The target was Sigma-70 region 2 from Eubacteriales.

Target sequence: MTKQELGDLIIAFTDDFYRIAKAILKEDADCEDAMSSAIVKGFSKICTLKQKEYAKTWFSRILINECQMILRKRKREVAYEERVLTEEAAQLDYSDLYQNLMQLDISYRLPLVMYYFDGFKIREIADILEMSESAIKMRLNRGKIQLRTMFEKEAAI

Starting minibinder sequence: EEEEEEELSEEELSLFSDEEEEKRDEVFRIFDENREEFERIAEESGLSFSEVKEIYLFQFFLQTVLQ

Predicted structure:
Amino acid sequence: MTKQELGDLIIAFTDDFYRIAKAILKEDADCEDAMSSAIVKGFSKICTLKQKEYAKTWFSRILINECQMILRKRKREVAYEERVLTEEAAQLDYSDLYQNLMQLDISYRLPLVMYYFDGFKIREIADILEMSESAIKMRLNRGKIQLRTMFEKEAAI
Amino acid sequence: EEEEEEELSEEELSLFSDEEEEKRDEVFRIFDENREEFERIAEESGLSFSEVKEIYLFQFFLQTVLQ
């Protein structure tokens, strides 16, 4: 895979990759940092990609690793000052599906985003997240059940 | 430490059959095959192609959730 082809792939799938970052990090500034770092790392590691057809999966793994590094930094900083807080009076104003999706735990949110919005196959998600296909299917199904509960609660108003 | 790495029931596994994956793949294929049409819809709506695609994908996803 050439550097030109990698650049074209990143441009073509920028929104897909950003959705992955948002599913992990939530803050746009962190997502932008993760994307920038993943792009630099992707170009430096381009020789490790053996087949062009796996480039989207390969880059997604790099991006997720960068997101996890940022998440670990944020947890250390937040734990330093968060000892005080946490509540969740999350009052709804009939937000769209996106708001409910962002309320899910990351273990459900990330696979749902990858499957339904980024178009990854279950096998690809399992490979990227280092899980079995059965585990991915379970997370997808349970995530949808939780979302259904959220929508039913909103509709009952 | 037990060996309950996976507890997925047979029913949960069947929810993601080849037929289900094919229905999802068809939605993505429609965007790939009709890109110019969706780009025109986006321009007429004052949205980006990505925003239009996301709206349609959300509608499909919502169907699978409420089903």

Every structure and binding outcome described here came from computation, not from experiment.

The first step made the substitution L57I in binder helix 4, where the leucine rested against target F117. Predicted affinity decreased, and the starting design remained the parent sequence. The isoleucine still reached F117, so its branching close to the backbone may simply have fitted this helical site less well.

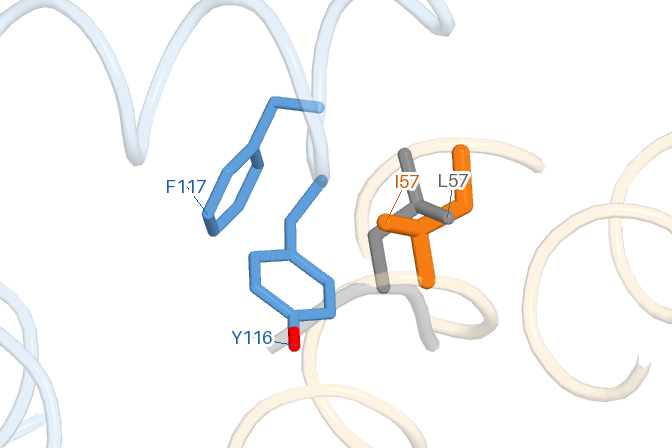
Binder L57I near target Y116 and F117, with the old side chain in gray, the new one in orange and target residues in blue. Only one of the repeated predictions is pictured each time, with dashes for its possible hydrogen bonds; the text goes by what most predictions agree on, which may be fewer bonds.

The second step combined E21R and F28L in binder helix 3. E21 had formed a salt bridge with target K121, while F28 lay across target Y116, F117, D118 and G119. A large decrease in predicted affinity followed, and neither substitution was kept. The variant could not be placed reliably on the target. Charge reversal beside a lysine and loss of a broad aromatic surface were both plausible causes.

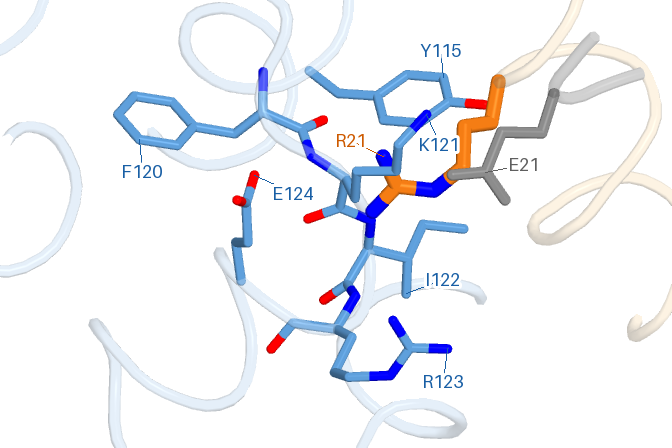
Binder E21R, overlaid on the earlier design's pose, near target Y115, K121, I122 and R123.

Next came F16L, in a binder loop where the phenylalanine contacted target K137, L140, N141 and K144. Predicted affinity increased, and the variant became the parent sequence. The leucine sat against target Y115 and K137. Elsewhere, binder S14 gained a backbone hydrogen bond with target N141, binder E21 a salt bridge with target K137, and binder R24 a contact with target Y116. The smaller side chain probably let neighboring parts of the binder settle more favorably.

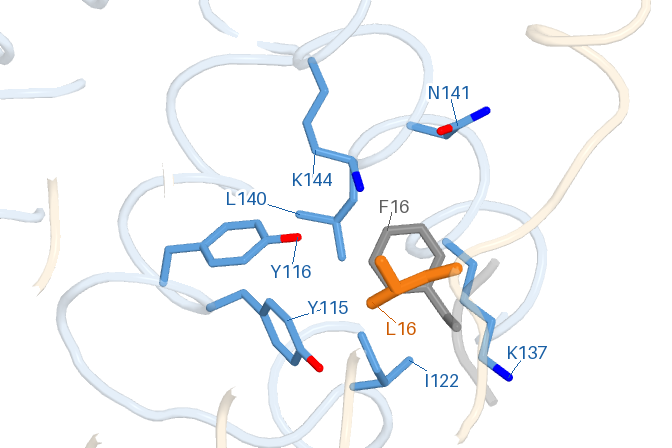
Binder F16L among target Y115, K137, L140, N141 and K144.

In binder helix 4, S50Y replaced a serine that hydrogen-bonded to target D15. Predicted affinity decreased sharply, so the serine stayed. The tyrosine leaned on D15 without making that bond, and the binder's recently gained links from S14 to target N141, L16 to target Y115 and E21 to target K137 disappeared. Although other contacts formed, the bulky ring seemed to have disturbed the fit well beyond its own site.

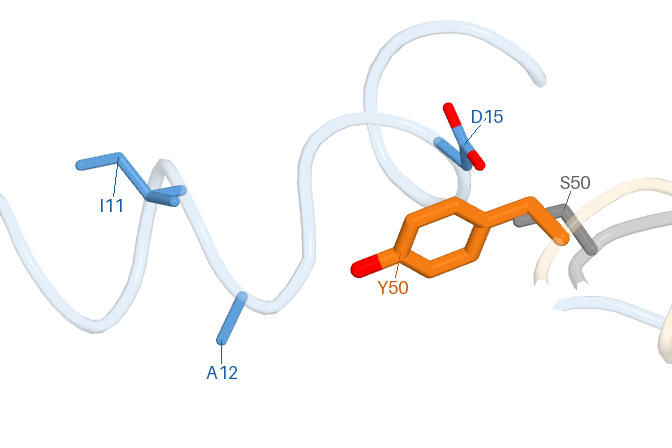
Binder S50Y beside target I11, A12 and D15.

The fifth step paired R24Y in binder helix 3 with L62M in helix 4. R24 had hydrogen-bonded to the backbone of target Y115, G119 and F120 and lain against Y115, Y116 and G119, while binder L62 touched target F151. The pair decreased predicted affinity and was discarded. The tyrosine kept contact with target Y115 and Y116 but lacked the hydrogen bonds, and the methionine reached target L97 as well as F151. Binder F60 and F61 also lost packing. The missing bonds may have outweighed any relief from removing a positive charge near target K121, although L62M could also have contributed.

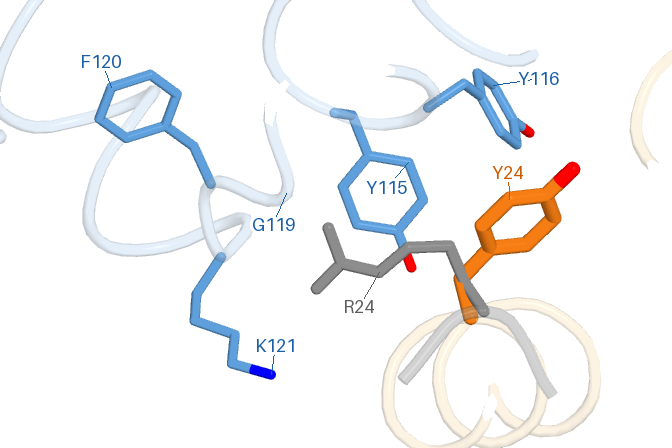
Binder R24Y with target Y115, Y116, G119, F120 and K121.

L13E and L57D were then introduced together. L13, in binder helix 2, only grazed target M138, whereas binder L57 packed against target F117. Predicted affinity decreased greatly, leaving the parent sequence as it was. The glutamate brushed target N141, the aspartate stayed against F117, and binder F28 lost contact with target Y116 and D118. A carboxylate is costly to strip of water beside an aromatic ring, which made L57D a likely, though unproven, cause.

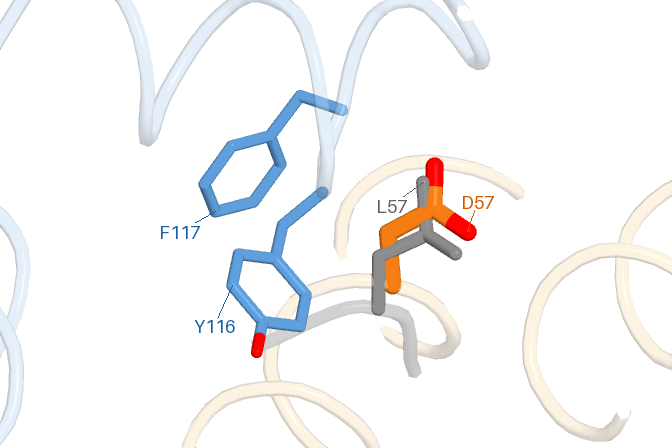
Binder L57D next to target Y116 and F117.

The seventh step made F61D in binder helix 4, where the ring nestled among target L112, Y116, F117, K144 and L147. The result was a steep decrease in predicted affinity, and F61 was retained. No dependable model of the complex emerged. A short, charged side chain presumably could not fill the largely hydrophobic site that the phenylalanine had occupied.

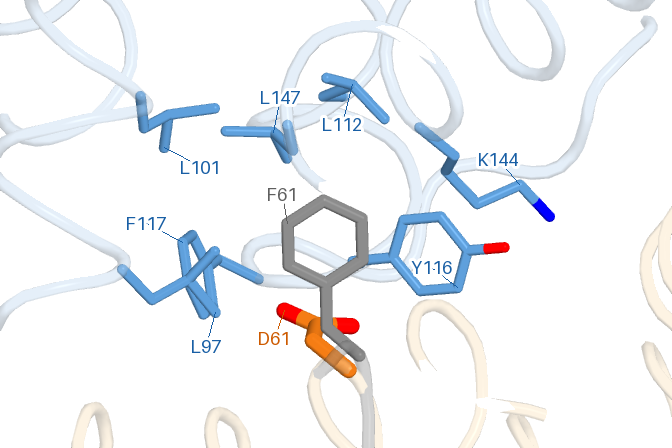
Binder F61D amid target L112, Y116, F117, K144 and L147.

With L57M, the binder leucine that touched target F117 became a methionine. Predicted affinity decreased markedly, and the substitution was dropped. The methionine still met F117, but the binder lost the links from S14 to target N141, E21 to target K137 and R24 to target Y116. Together with the isoleucine result, this suggested that position 57 depended on the shape of leucine, and that hydrophobic character alone was insufficient.

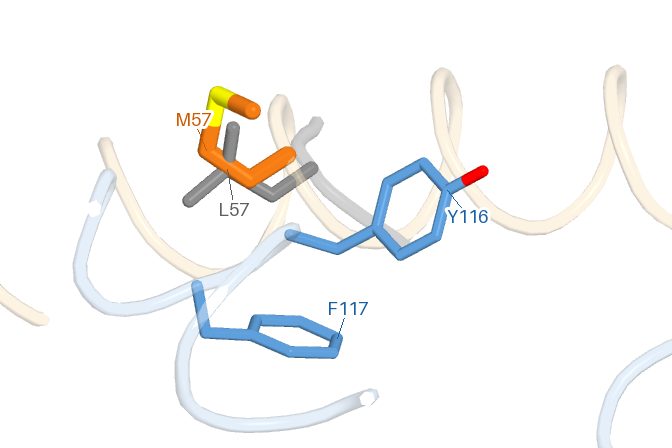
Binder L57M alongside target Y116 and F117.

The ninth step joined S14N in binder helix 2 to D25E in helix 3. The serine had hydrogen-bonded to target N141, and the aspartate had formed a salt bridge with target K121. Predicted affinity decreased, so both original residues stayed. Neither new side chain held a lasting contact, and the bridge from binder E21 to target K137 was also lost. Polar interactions depend on distance and direction, and these chemically mild substitutions may have spoiled that geometry, though their separate effects were unknown.

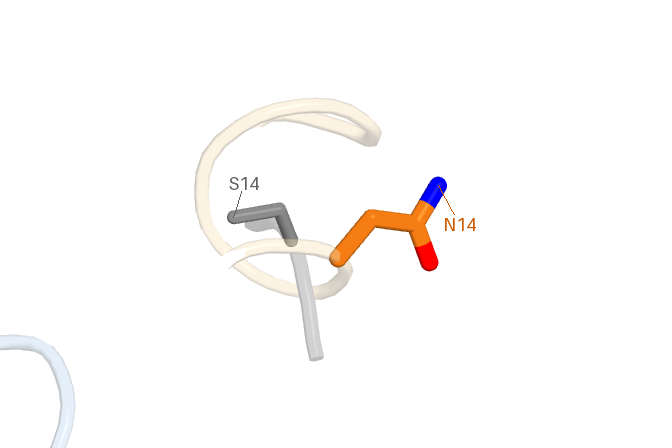
Binder S14N, with the old binder overlaid on the new pose and no target residue near enough to draw.

V65D altered a valine in binder helix 4 that contacted target K144, L147, R148 and F151 and made a backbone hydrogen bond with R148. There was a large decrease in predicted affinity, and the variant was set aside. The aspartate only skimmed R148, and the binder shifted on the target, exchanging several contacts for others. Despite the nearby positive charges, this site appeared to call for a nonpolar residue, since lysine and arginine also offer long hydrocarbon stems for packing.

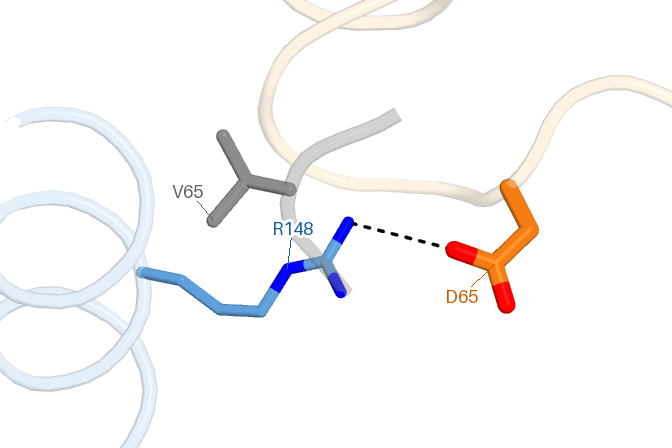
Binder V65D near target R148, with the old binder superimposed on the new pose.

The eleventh step made two loop substitutions, E1S and L15G. Binder E1 had no persistent contact with the target, while binder L15 lay against target K137 and M138. Predicted affinity increased, and both were carried into the parent sequence. The glycine made only light contact with target K137, M138 and N141. Binder T64 gained packing against target Y116 and K144, although binder F28 lost target D118. A smaller, more flexible loop residue may have let helix 4 seat better, but a contribution from removing the charge at position 1 could not be excluded.

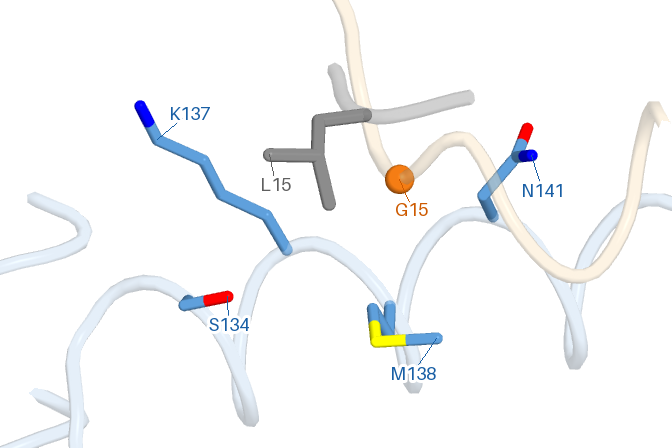
Binder L15G with target S134, K137, M138 and N141.

E11D in binder helix 2 was next combined with F58M in helix 4. The glutamate had made a salt bridge with target R148, a backbone hydrogen bond with N141 and a contact with I145. The phenylalanine had touched target Y94, L97 and F117. Predicted affinity was essentially unchanged, and the parent sequence stood. The methionine preserved the ring's partners, whereas the aspartate had no stable contact. Packing was gained and lost elsewhere, so the effects may have been small or may have offset one another.

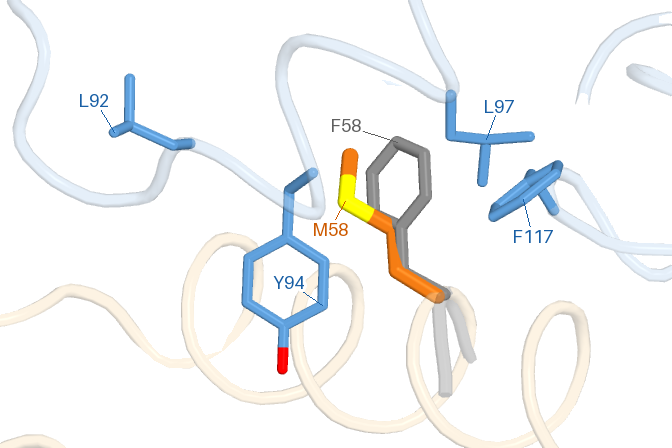
Binder F58M beside target L92, Y94, L97 and F117.

The thirteenth step, S14G, removed a side chain from binder helix 2 that no longer held a steady target contact in the current parent sequence. Predicted affinity stayed about level, and the substitution was not adopted. The glycine was likewise out of contact, consistent with this position contributing little in that arrangement.

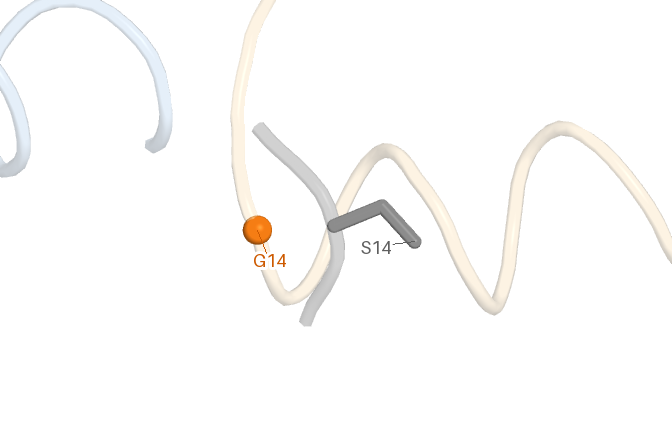
Binder S14G, with no target residue close enough to be shown.

E21I replaced the glutamate in binder helix 3 that now formed a salt bridge with target K137. Little changed in predicted affinity, and E21 remained. The isoleucine lay against target I122 and K137, while binder L16 gained target L140 and binder V65 lost target K144. Nonpolar packing apparently made up for the missing charge pair. Position 21 therefore did not seem to require an acid, although that did not show that the arginine tried earlier had been harmless.

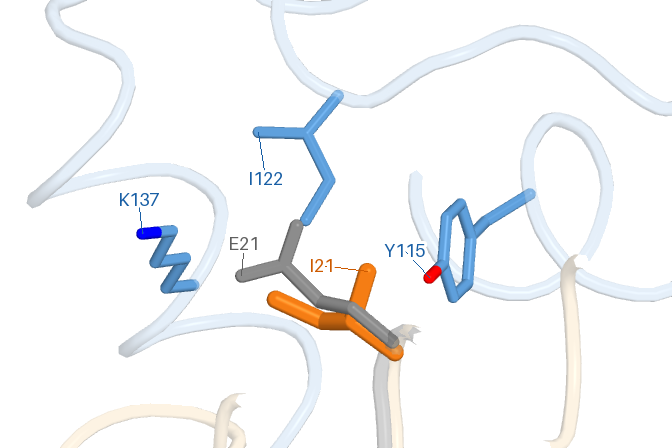
Binder E21I near target Y115, I122 and K137.

The fifteenth step brought together L8K, in a binder loop, and F58S, in helix 4. The leucine had rested on target R142, and the phenylalanine on target Y94, L97 and F117. Predicted affinity held roughly steady, and neither was carried forward. The lysine found no lasting partner, and the serine only brushed L97 and F117. Binder L62 picked up target L97, which may have partly compensated, but the contacts did not fully explain why so much lost packing was tolerated.

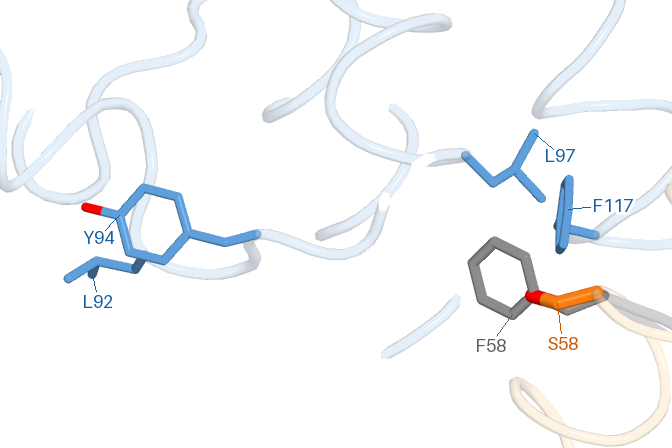
Binder F58S with target L92, Y94, L97 and F117.

L8E then placed an acid at the same binder loop position, where leucine contacted target R142. No appreciable change in predicted affinity resulted, and the parent sequence was kept. The glutamate formed no stable contact, even with that arginine. Since either charge had been tolerated here, the leucine's packing was probably peripheral.

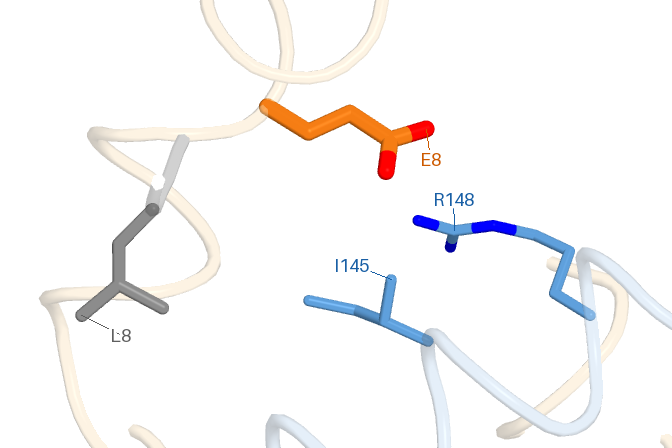
Binder L8E with target I145 and R148, the old binder overlaid on the new pose.

E11D was also made alone, shortening the binder glutamate that engaged target N141, I145 and R148. Predicted affinity was about the same, so E11 stayed. The aspartate again held no steady contact. The glutamate's interactions thus seemed to add little, perhaps because water competes effectively with salt bridges at a protein surface.

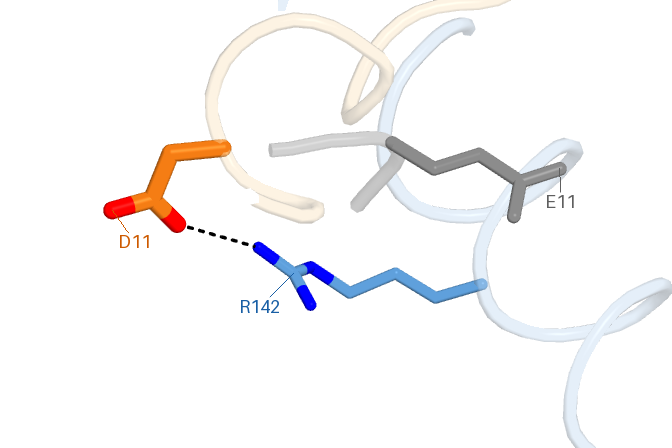
Binder E11D with target R142, the old binder superimposed on the new pose.

The best design overall carried E1S, L15G and F16L. Its predicted affinity had increased greatly over that of the starting design, and its interface was modelled with confidence.

Final sequence: SEEEEEELSEEELSGLSDEEEEKRDEVFRIFDENREEFERIAEESGLSFSEVKEIYLFQFFLQTVLQ

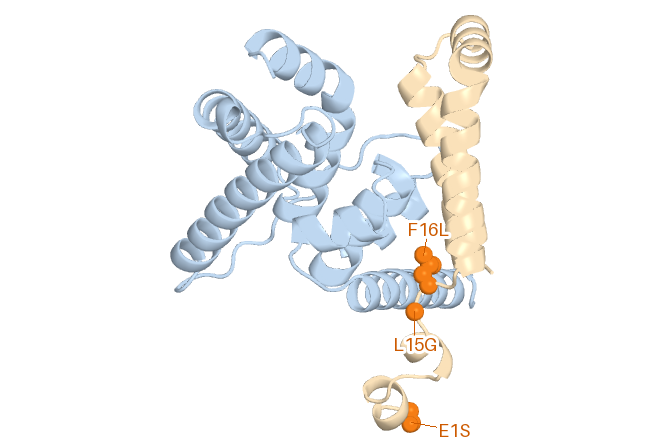
The whole final complex, with the target in pale blue, the binder in pale orange and the side chains that differ from the start as orange spheres.

Taken together, the predictions favored a binder that laid a hydrophobic helix against the target surface formed by L112, Y116, F117, L147 and F151. The clearest preferences were for leucine at binder position 57 over isoleucine or methionine, and for aromatic F61 and nonpolar V65 over aspartate. At binder position 50, a small hydrogen-bond donor facing target D15 was preferred to a bulky ring. Helix 3 appeared to support this core, with binder R24 bonding to the target backbone, D25 pairing with target K121 and F28 covering target Y116 and F117, although these positions were changed only in paired substitutions.

In the binder loop facing target K137, the predictions favored less bulk: leucine at position 16, and glycine at 15 in combination with serine at 1. Binder positions 8, 11, 14 and 58 tolerated the replacements tried in the final parent sequence, and position 21 accepted either glutamate or isoleucine, so a visible contact did not always mark an essential residue. The changes that the predictions most clearly disfavored were acids on the hydrophobic face of helix 4, a large ring at position 50 and a reshaped side chain at position 57.